# Designing a minibinder for a helix-turn-helix protein

The target is a DNA-binding helix-turn-helix protein from Dialister micraerophilus.

Target sequence: MELREIVQHYQDVNRVSQVEIGRRTGLSKEYISKLLRGCYREKISIATLKKLSRGLGVPIEEIIKSVVDNKEETDILLKDRMLDHHRVYTIYEACSDLNDKEVALVIEYAHKLRDKKHGK

Starting binder: MSKLISLFVKIEDIIEKLEKSDGDVSEEELDEIVELLKDFYKEAGQDPEVIDEVAEILKRGGVKPAKDIALLVKILVGRAIFKRMKRQ

Predicted complex (target, then binder):
């Protein structure tokens, strides 16, 4: 089932306006309108997927299936979320070539630095 | 494909809870996090044994503040994603 169809079904069953769907999901009416018309070109973020799941009462797995269908799209979505929302880009890039023991040492060192900042 | 993102969302929810906590992670909570990370690594095509090694180091280390575990989980998730992207 495509995302457009999921949103349309919700609207039909619950008899709610695009404004009300926007209120329930925390998304703009304009964005809901785009979803219903299938007129979205940009990638849908994980934040938006979570908002749709919560607001429509649809399992996140079902929402994800409707918009992600290949490895490249999956990877970009996850990378963008980690970089933008969690703000750990430099650490991820630096750690990408380290072996398991080296990663553990970086993590241990980060904890020690954090402890020093907070006065132990 | 959709399973990887589903696991990521579950892990992210745990990260958010840990970041808001002023407490420590119990060994039972750590075991649950380890299993979820191993599932994520397997789904990402990465060797889950690194998670067992990190978990062993953490168990030897004693007290496990929730905020520190959140940072660890973020680093491990990011590592798996970046390594997965490089294998194209």
């Amino acid at each position: 089932m495509e995302l457009r169809e999921i949103v349309q079904h919700y609207q039909d069953v619950n008899r709610v306006s695009q404004v009300e769907i926007g209120r329930r999901t925390g998304l703009s009416k304009e964005y809901i309108s785009k979803l219903l018309r299938g007129c979205y070109r940009e990638k849908i973020s994980i934040a938006t997927l979570k908002k749709l799941s919560r607001g429509l009462g649809v399992p996140i797995e079902e929402i994800i299936k409707s918009v992600v269908d290949n490895k490249e799209e999956t990877d970009i979505l996850l990378k963008d979320r980690m970089l933008d929302h969690h703000r750990v880009y430099t650490i991820y890039e630096a750690c990408s070539d380290l072996n398991d023991k080296e990663v553990a040492l970086v993590i241990e060192y980060a904890h020690k630095l954090r402890d020093k900042k907070h006065g132990k | 494909m959709s399973k990887l993102i589903s696991l990521f969302v579950k892990i992210e929810d745990i990260i958010e809870k840990l970041e808001k906590s002023d407490g420590d992670v119990s060994e039972e909570e750590l075991d649950e996090i380890v299993e979820l990370l191993k599932d994520f690594y397997k789904e990402a095509g990465q060797d889950p044994e690194v998670i067992d090694e990190v978990a062993e180091i953490l168990k030897r280390g004693g007290v496990k503040p929730a905020k520190d575990i959140a940072l660890l989980v973020k680093i491990l998730v990011g590592r798996a994603i970046f390594k997965r992207m490089k294998r194209q």

All structures and binding outcomes here are computed predictions, not experimental measurements.

## Helices 1 and 4 of the binder

Binder M1 lies against target N70, while in helix 4, L71 has no steady partner and G78 only grazes target M82 and Y92. Do M1→S, L71→Y and G78→M together strengthen the binder's hold?

Yes, predicted binding strengthens, and this mutant becomes the incumbent, the design on which further changes are made. S1 brushes target T74, Y71 meets target R87 and V88, and M78 nestles among target M82, V88, Y89 and Y92. Filling that largely hydrophobic patch plausibly helps, but no single change can take the credit.

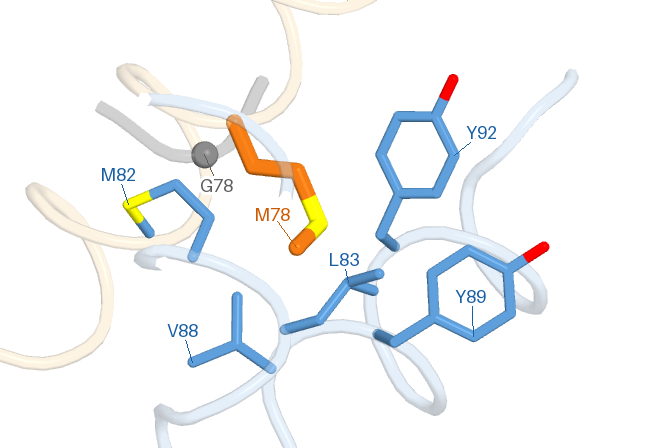
G78→M beside target M82, V88, Y89 and Y92, with the old side chain gray, the new one orange and target residues blue. Only one of the repeated predictions is pictured each time, with dashes for its possible hydrogen bonds; a bond that most other predictions lack is treated as absent in the text.

In helix 1, binder F8 sits against target I46, L78, R81 and M82. After F8→L, how well does the binder bind?

Probably less well: the prediction is worse and gives no reliable placement. Leucine may be too small for the space the ring fills.

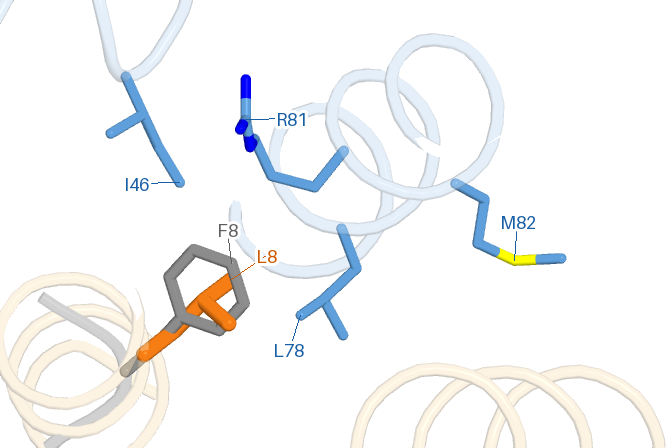
F8→L among target I46, L78, R81 and M82.

Binder D68, in helix 4, forms a hydrogen bond to target H111 and a salt bridge with target R114. Does the D68→W mutant bind less well than the incumbent?

Yes, it is predicted to bind less well, and its position is uncertain. A likely cause is that bulky, neutral tryptophan cannot replace the charge pairing.

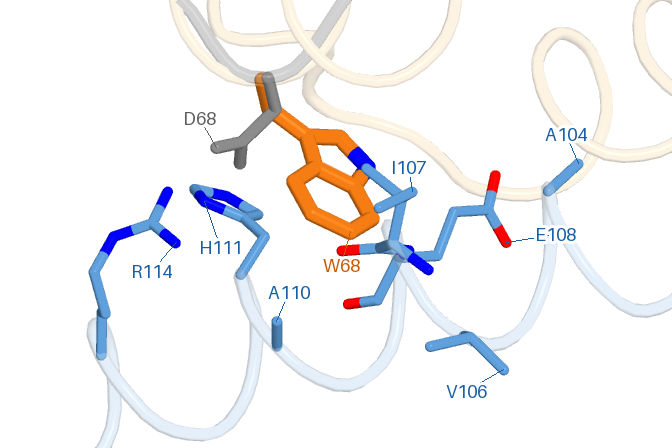
D68→W, overlaid on the incumbent's pose, near target I107, H111 and R114.

Further along helix 4, binder R79 rests on target Y92 and V103, hydrogen-bonds to the target backbone at C95 and L98, and pairs with target D100. How does R79→I compare with the incumbent in affinity?

Its predicted affinity falls far short, and no dependable pose emerges. Isoleucine lacks arginine's reach, charge and side-chain hydrogen-bond donors, so the change probably removes an anchor.

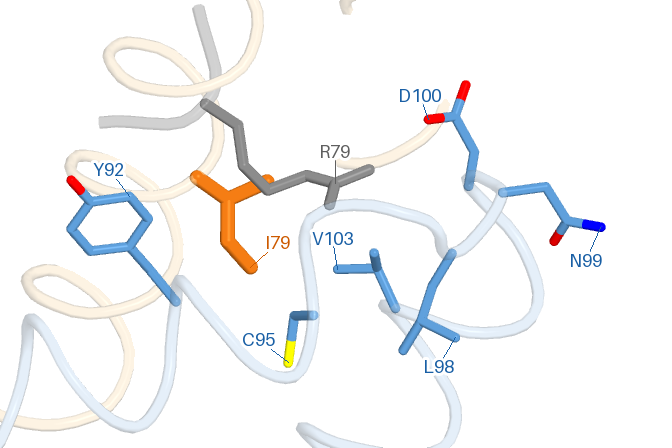
R79→I with target Y92, C95, L98, D100 and V103.

Binder E12, in helix 1, forms salt bridges with target K50 and R81 and a hydrogen bond to target H85. Does E12→I tighten the grip?

No, computed binding gets weaker, and the pose is unsettled. This positively charged patch seems to prefer an acid to a hydrocarbon.

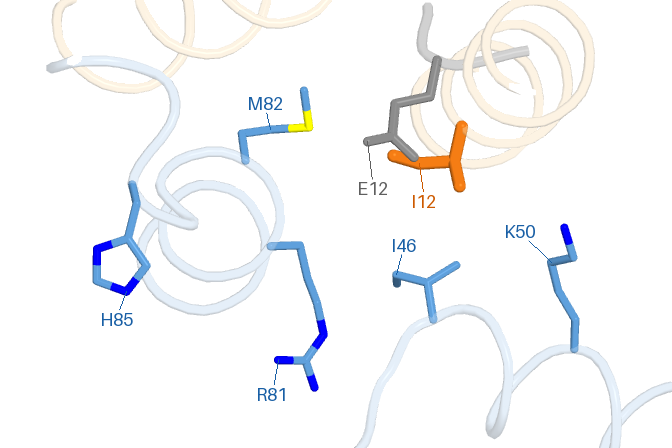
E12→I near target K50, R81 and H85.

In helix 4, binder K74 touches target M82, H85 and V88. How well does the binder bind after K74→Q?

Probably better, according to the prediction, so Q74 is carried forward. It touches only target V88, and binder E12 loses its hydrogen bond to target H85. The contacts do not explain the gain, though removing a positive charge near the target's arginines may help.

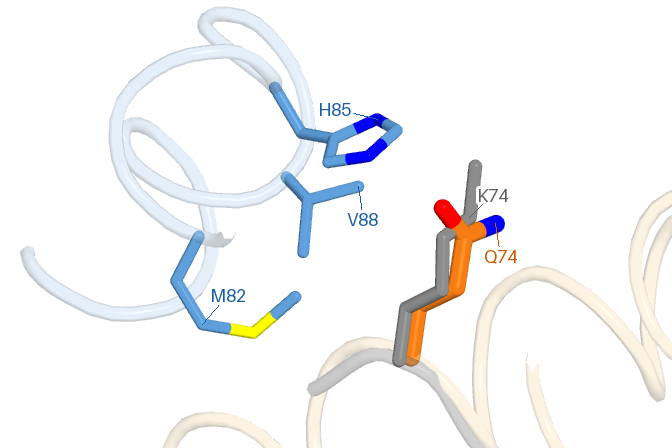
K74→Q beside target M82, H85 and V88.

## Around target D100 and K101

Binder L76, in helix 4, leans on target D100. Does the L76→G mutant bind less well than the incumbent?

Yes, far less well in the prediction, with no trustworthy placement. Glycine removes the side chain and tends to loosen helices, so both packing and fold may suffer.

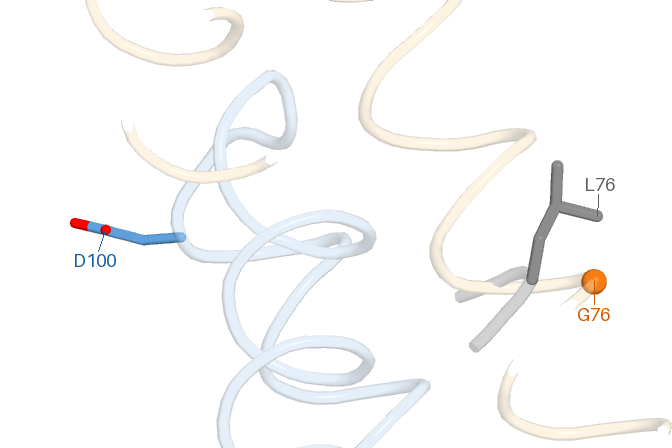
L76→G next to target D100.

In helix 3, binder E53 lies along target K101 and forms a salt bridge with it. Where does E53→F stand against the incumbent?

It falls far behind in predicted affinity, and its binding pose is unclear. Trading a complementary charge for an oily ring is the likely cost.

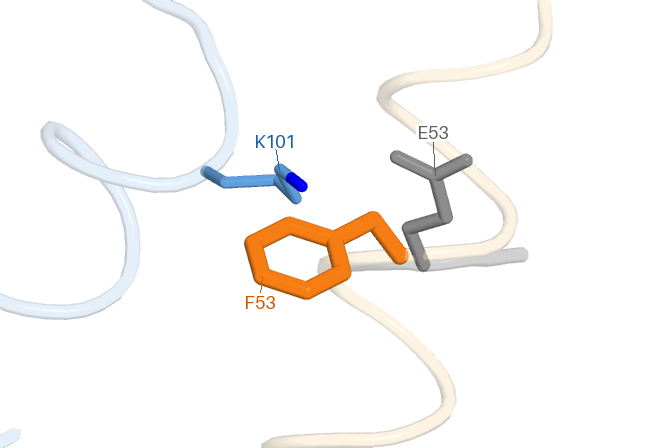
E53→F, overlaid on the incumbent's pose, with target K101.

Binder V50, also in helix 3, touches target D100. Does V50→T strengthen the hold?

Yes, modelled binding strengthens, and T50 joins the incumbent. It keeps the contact and adds a hydrogen bond to target D100, although binder K83 loses its salt bridge there. Threonine is shaped much like valine, and its hydroxyl probably suits an acidic neighbor better than a methyl does.

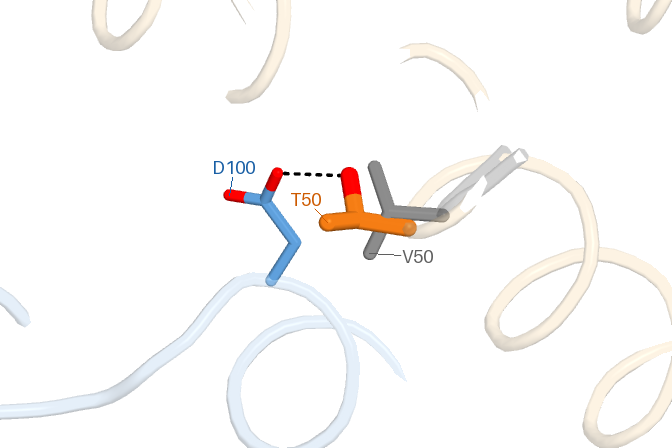
V50→T beside target D100.

## Toward the ends of helix 4

Binder D68 now contacts target I107 and still pairs with target R114. After D68→L, how well does the binder bind?

It is expected to bind much less well. L68 settles against target H111, and the bridge to R114 is gone, though binder K83 regains its own to target D100. Both tryptophan and leucine fare worse here, suggesting that the negative charge matters.

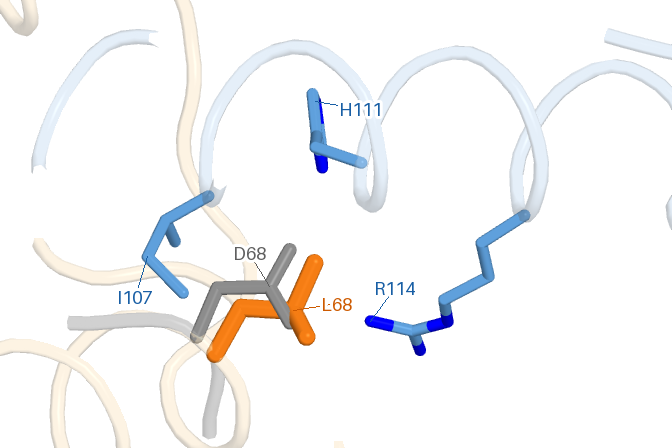
D68→L near target I107, H111 and R114.

Binder F82 fits against target K79, Y89 and Y92. Does the F82→Y mutant bind less well than the incumbent?

Yes, its predicted binding is weaker. Of those partners, the tyrosine keeps only target Y92, perhaps because its hydroxyl is awkward to accommodate on a rigid ring.

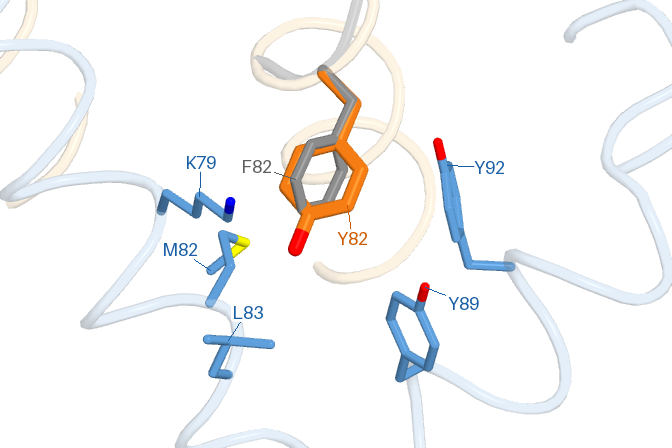
F82→Y among target K79, Y89 and Y92.

Starting again from binder F82 and the same contacts, how does F82→M compare with the incumbent?

It matches closely in predicted affinity, and F82 stays. Methionine also keeps only target Y92, while binder I75 picks up target I107. Lost contacts alone therefore cannot explain tyrosine's result; a flexible, nonpolar chain may simply fit more easily.

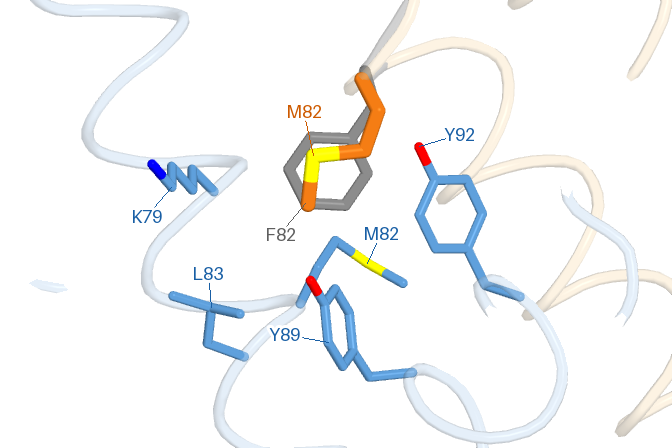
F82→M among target K79, Y89 and Y92.

Binder S6, in helix 1, hydrogen-bonds to target E61. In helix 4, K83 skims target D100, and M85 rests on target D75 and K79. Do S6→I, K83→R and M85→R together strengthen binding?

No, predicted binding gets weaker. I6 touches target E61 and I64, R83 pairs with target D100, and R85 pairs with target D75 while lying against T74 and L78. Contacts at the start of binder helix 1 also shift, with L4 leaving target L78. That rearrangement may outweigh the new salt bridges, but this mutant cannot show which change is responsible.

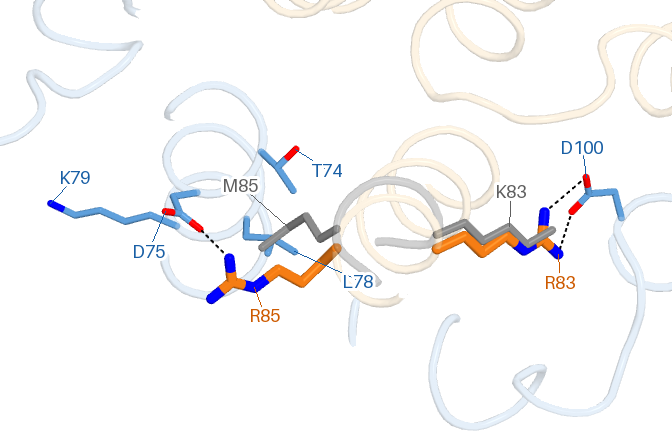
M85→R and K83→R with target T74, D75, L78, K79 and D100.

Binder I81 contacts target L78 and M82. How well does the binder bind after I81→F?

Probably better: the prediction improves, and F81 is kept. The ring retains both partners and also reaches target D75 and K79. Broader coverage of that target helix likely explains the gain, despite binder S2 slipping off target I64.

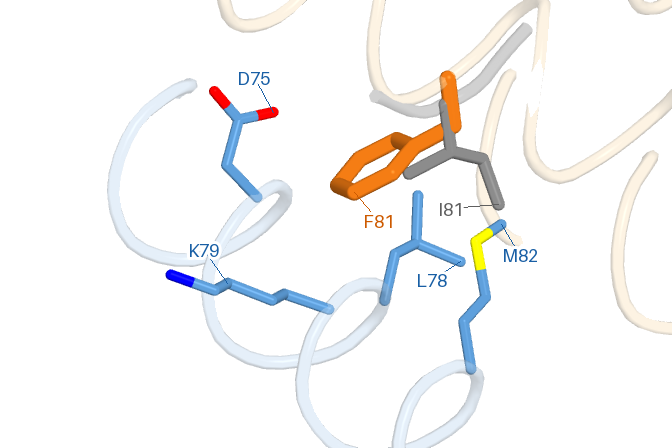
I81→F against target D75, L78, K79 and M82.

Binder K83 makes only glancing contact with target D100. Does a mutant with K83→R alone bind less well than the incumbent?

No, it is predicted to bind about as well, and K83 remains. R83 forms a salt bridge with target D100, which may add little because binder Y41, T50 and R79 already engage that residue. This suggests that the earlier loss involved S6→I, M85→R or both.

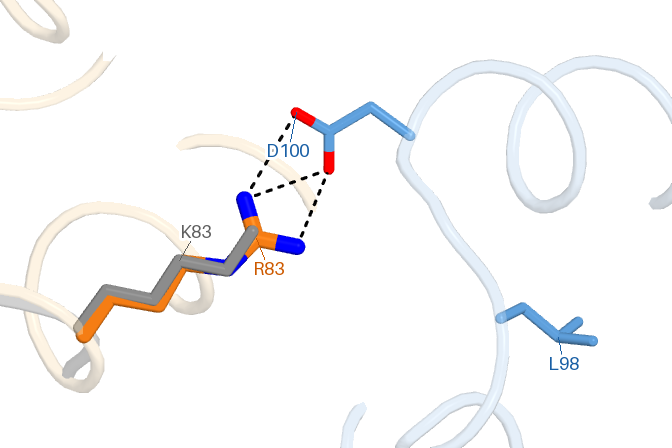
K83→R near target L98 and D100.

Binder A55, in helix 3, has no lasting target contact. Binder F81 covers target D75, L78, K79 and M82, and binder M85 touches target D75 and K79. How does a mutant combining A55→G, F81→I and M85→R compare with the incumbent?

It falls far short in computed affinity and is set aside. G55 gains no partner, I81 reaches only target L77 and L78, and R85 again pairs with target D75 as the contacts of binder helix 1 shift. Undoing the favorable ring at 81 probably contributes, and glycine may weaken helix 3, but the effects cannot be separated.

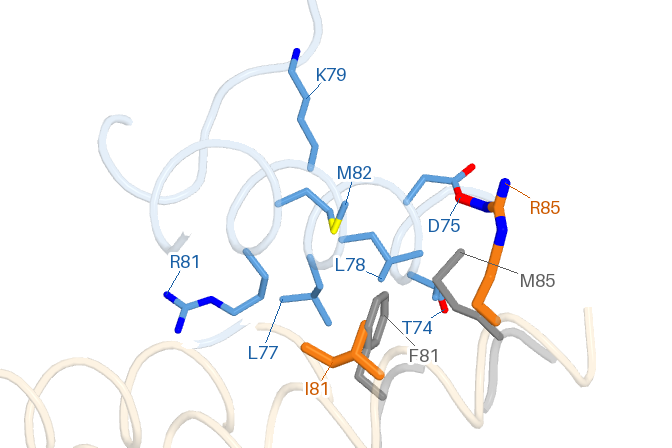
F81→I and M85→R with target D75, L77, L78, K79 and M82.

## The whole interface

The best design carries M1→S, V50→T, L71→Y, K74→Q, G78→M and I81→F. It is predicted to bind far better than the starting binder, with a confidently modelled interface.

Final binder: SSKLISLFVKIEDIIEKLEKSDGDVSEEELDEIVELLKDFYKEAGQDPETIDEVAEILKRGGVKPAKDIAYLVQILVMRAFFKRMKRQ

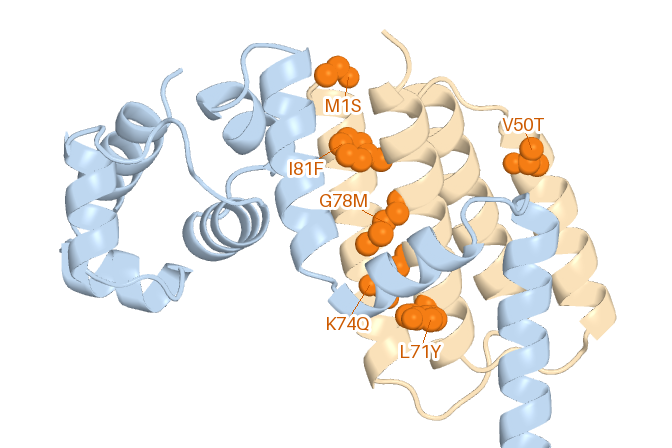
The final complex, with the target pale blue, the binder pale orange and side chains that differ from the start as orange spheres.

The predictions favor large nonpolar side chains against target L78, M82, Y89 and Y92: phenylalanine at binder positions 8 and 81, and phenylalanine or methionine at 82. Binder Y71 and M78 extend this packing, though neither is tested alone.

Around that core, they favor matched polar groups on the binder: E12 facing target K50 and R81, E53 near target K101, and D68 facing target R114. Target D100 is best met by binder R79 and a hydroxyl at 50, with L76 alongside. At binder position 74, glutamine is preferred to lysine.

They disfavor replacing those charged binder residues with hydrophobic ones, shrinking F8, or placing glycine at 76 or tyrosine at 82. Arginine at 85 is suspect, though seen only in combinations, and an extra salt bridge to the already engaged target D100 brings no clear predicted gain.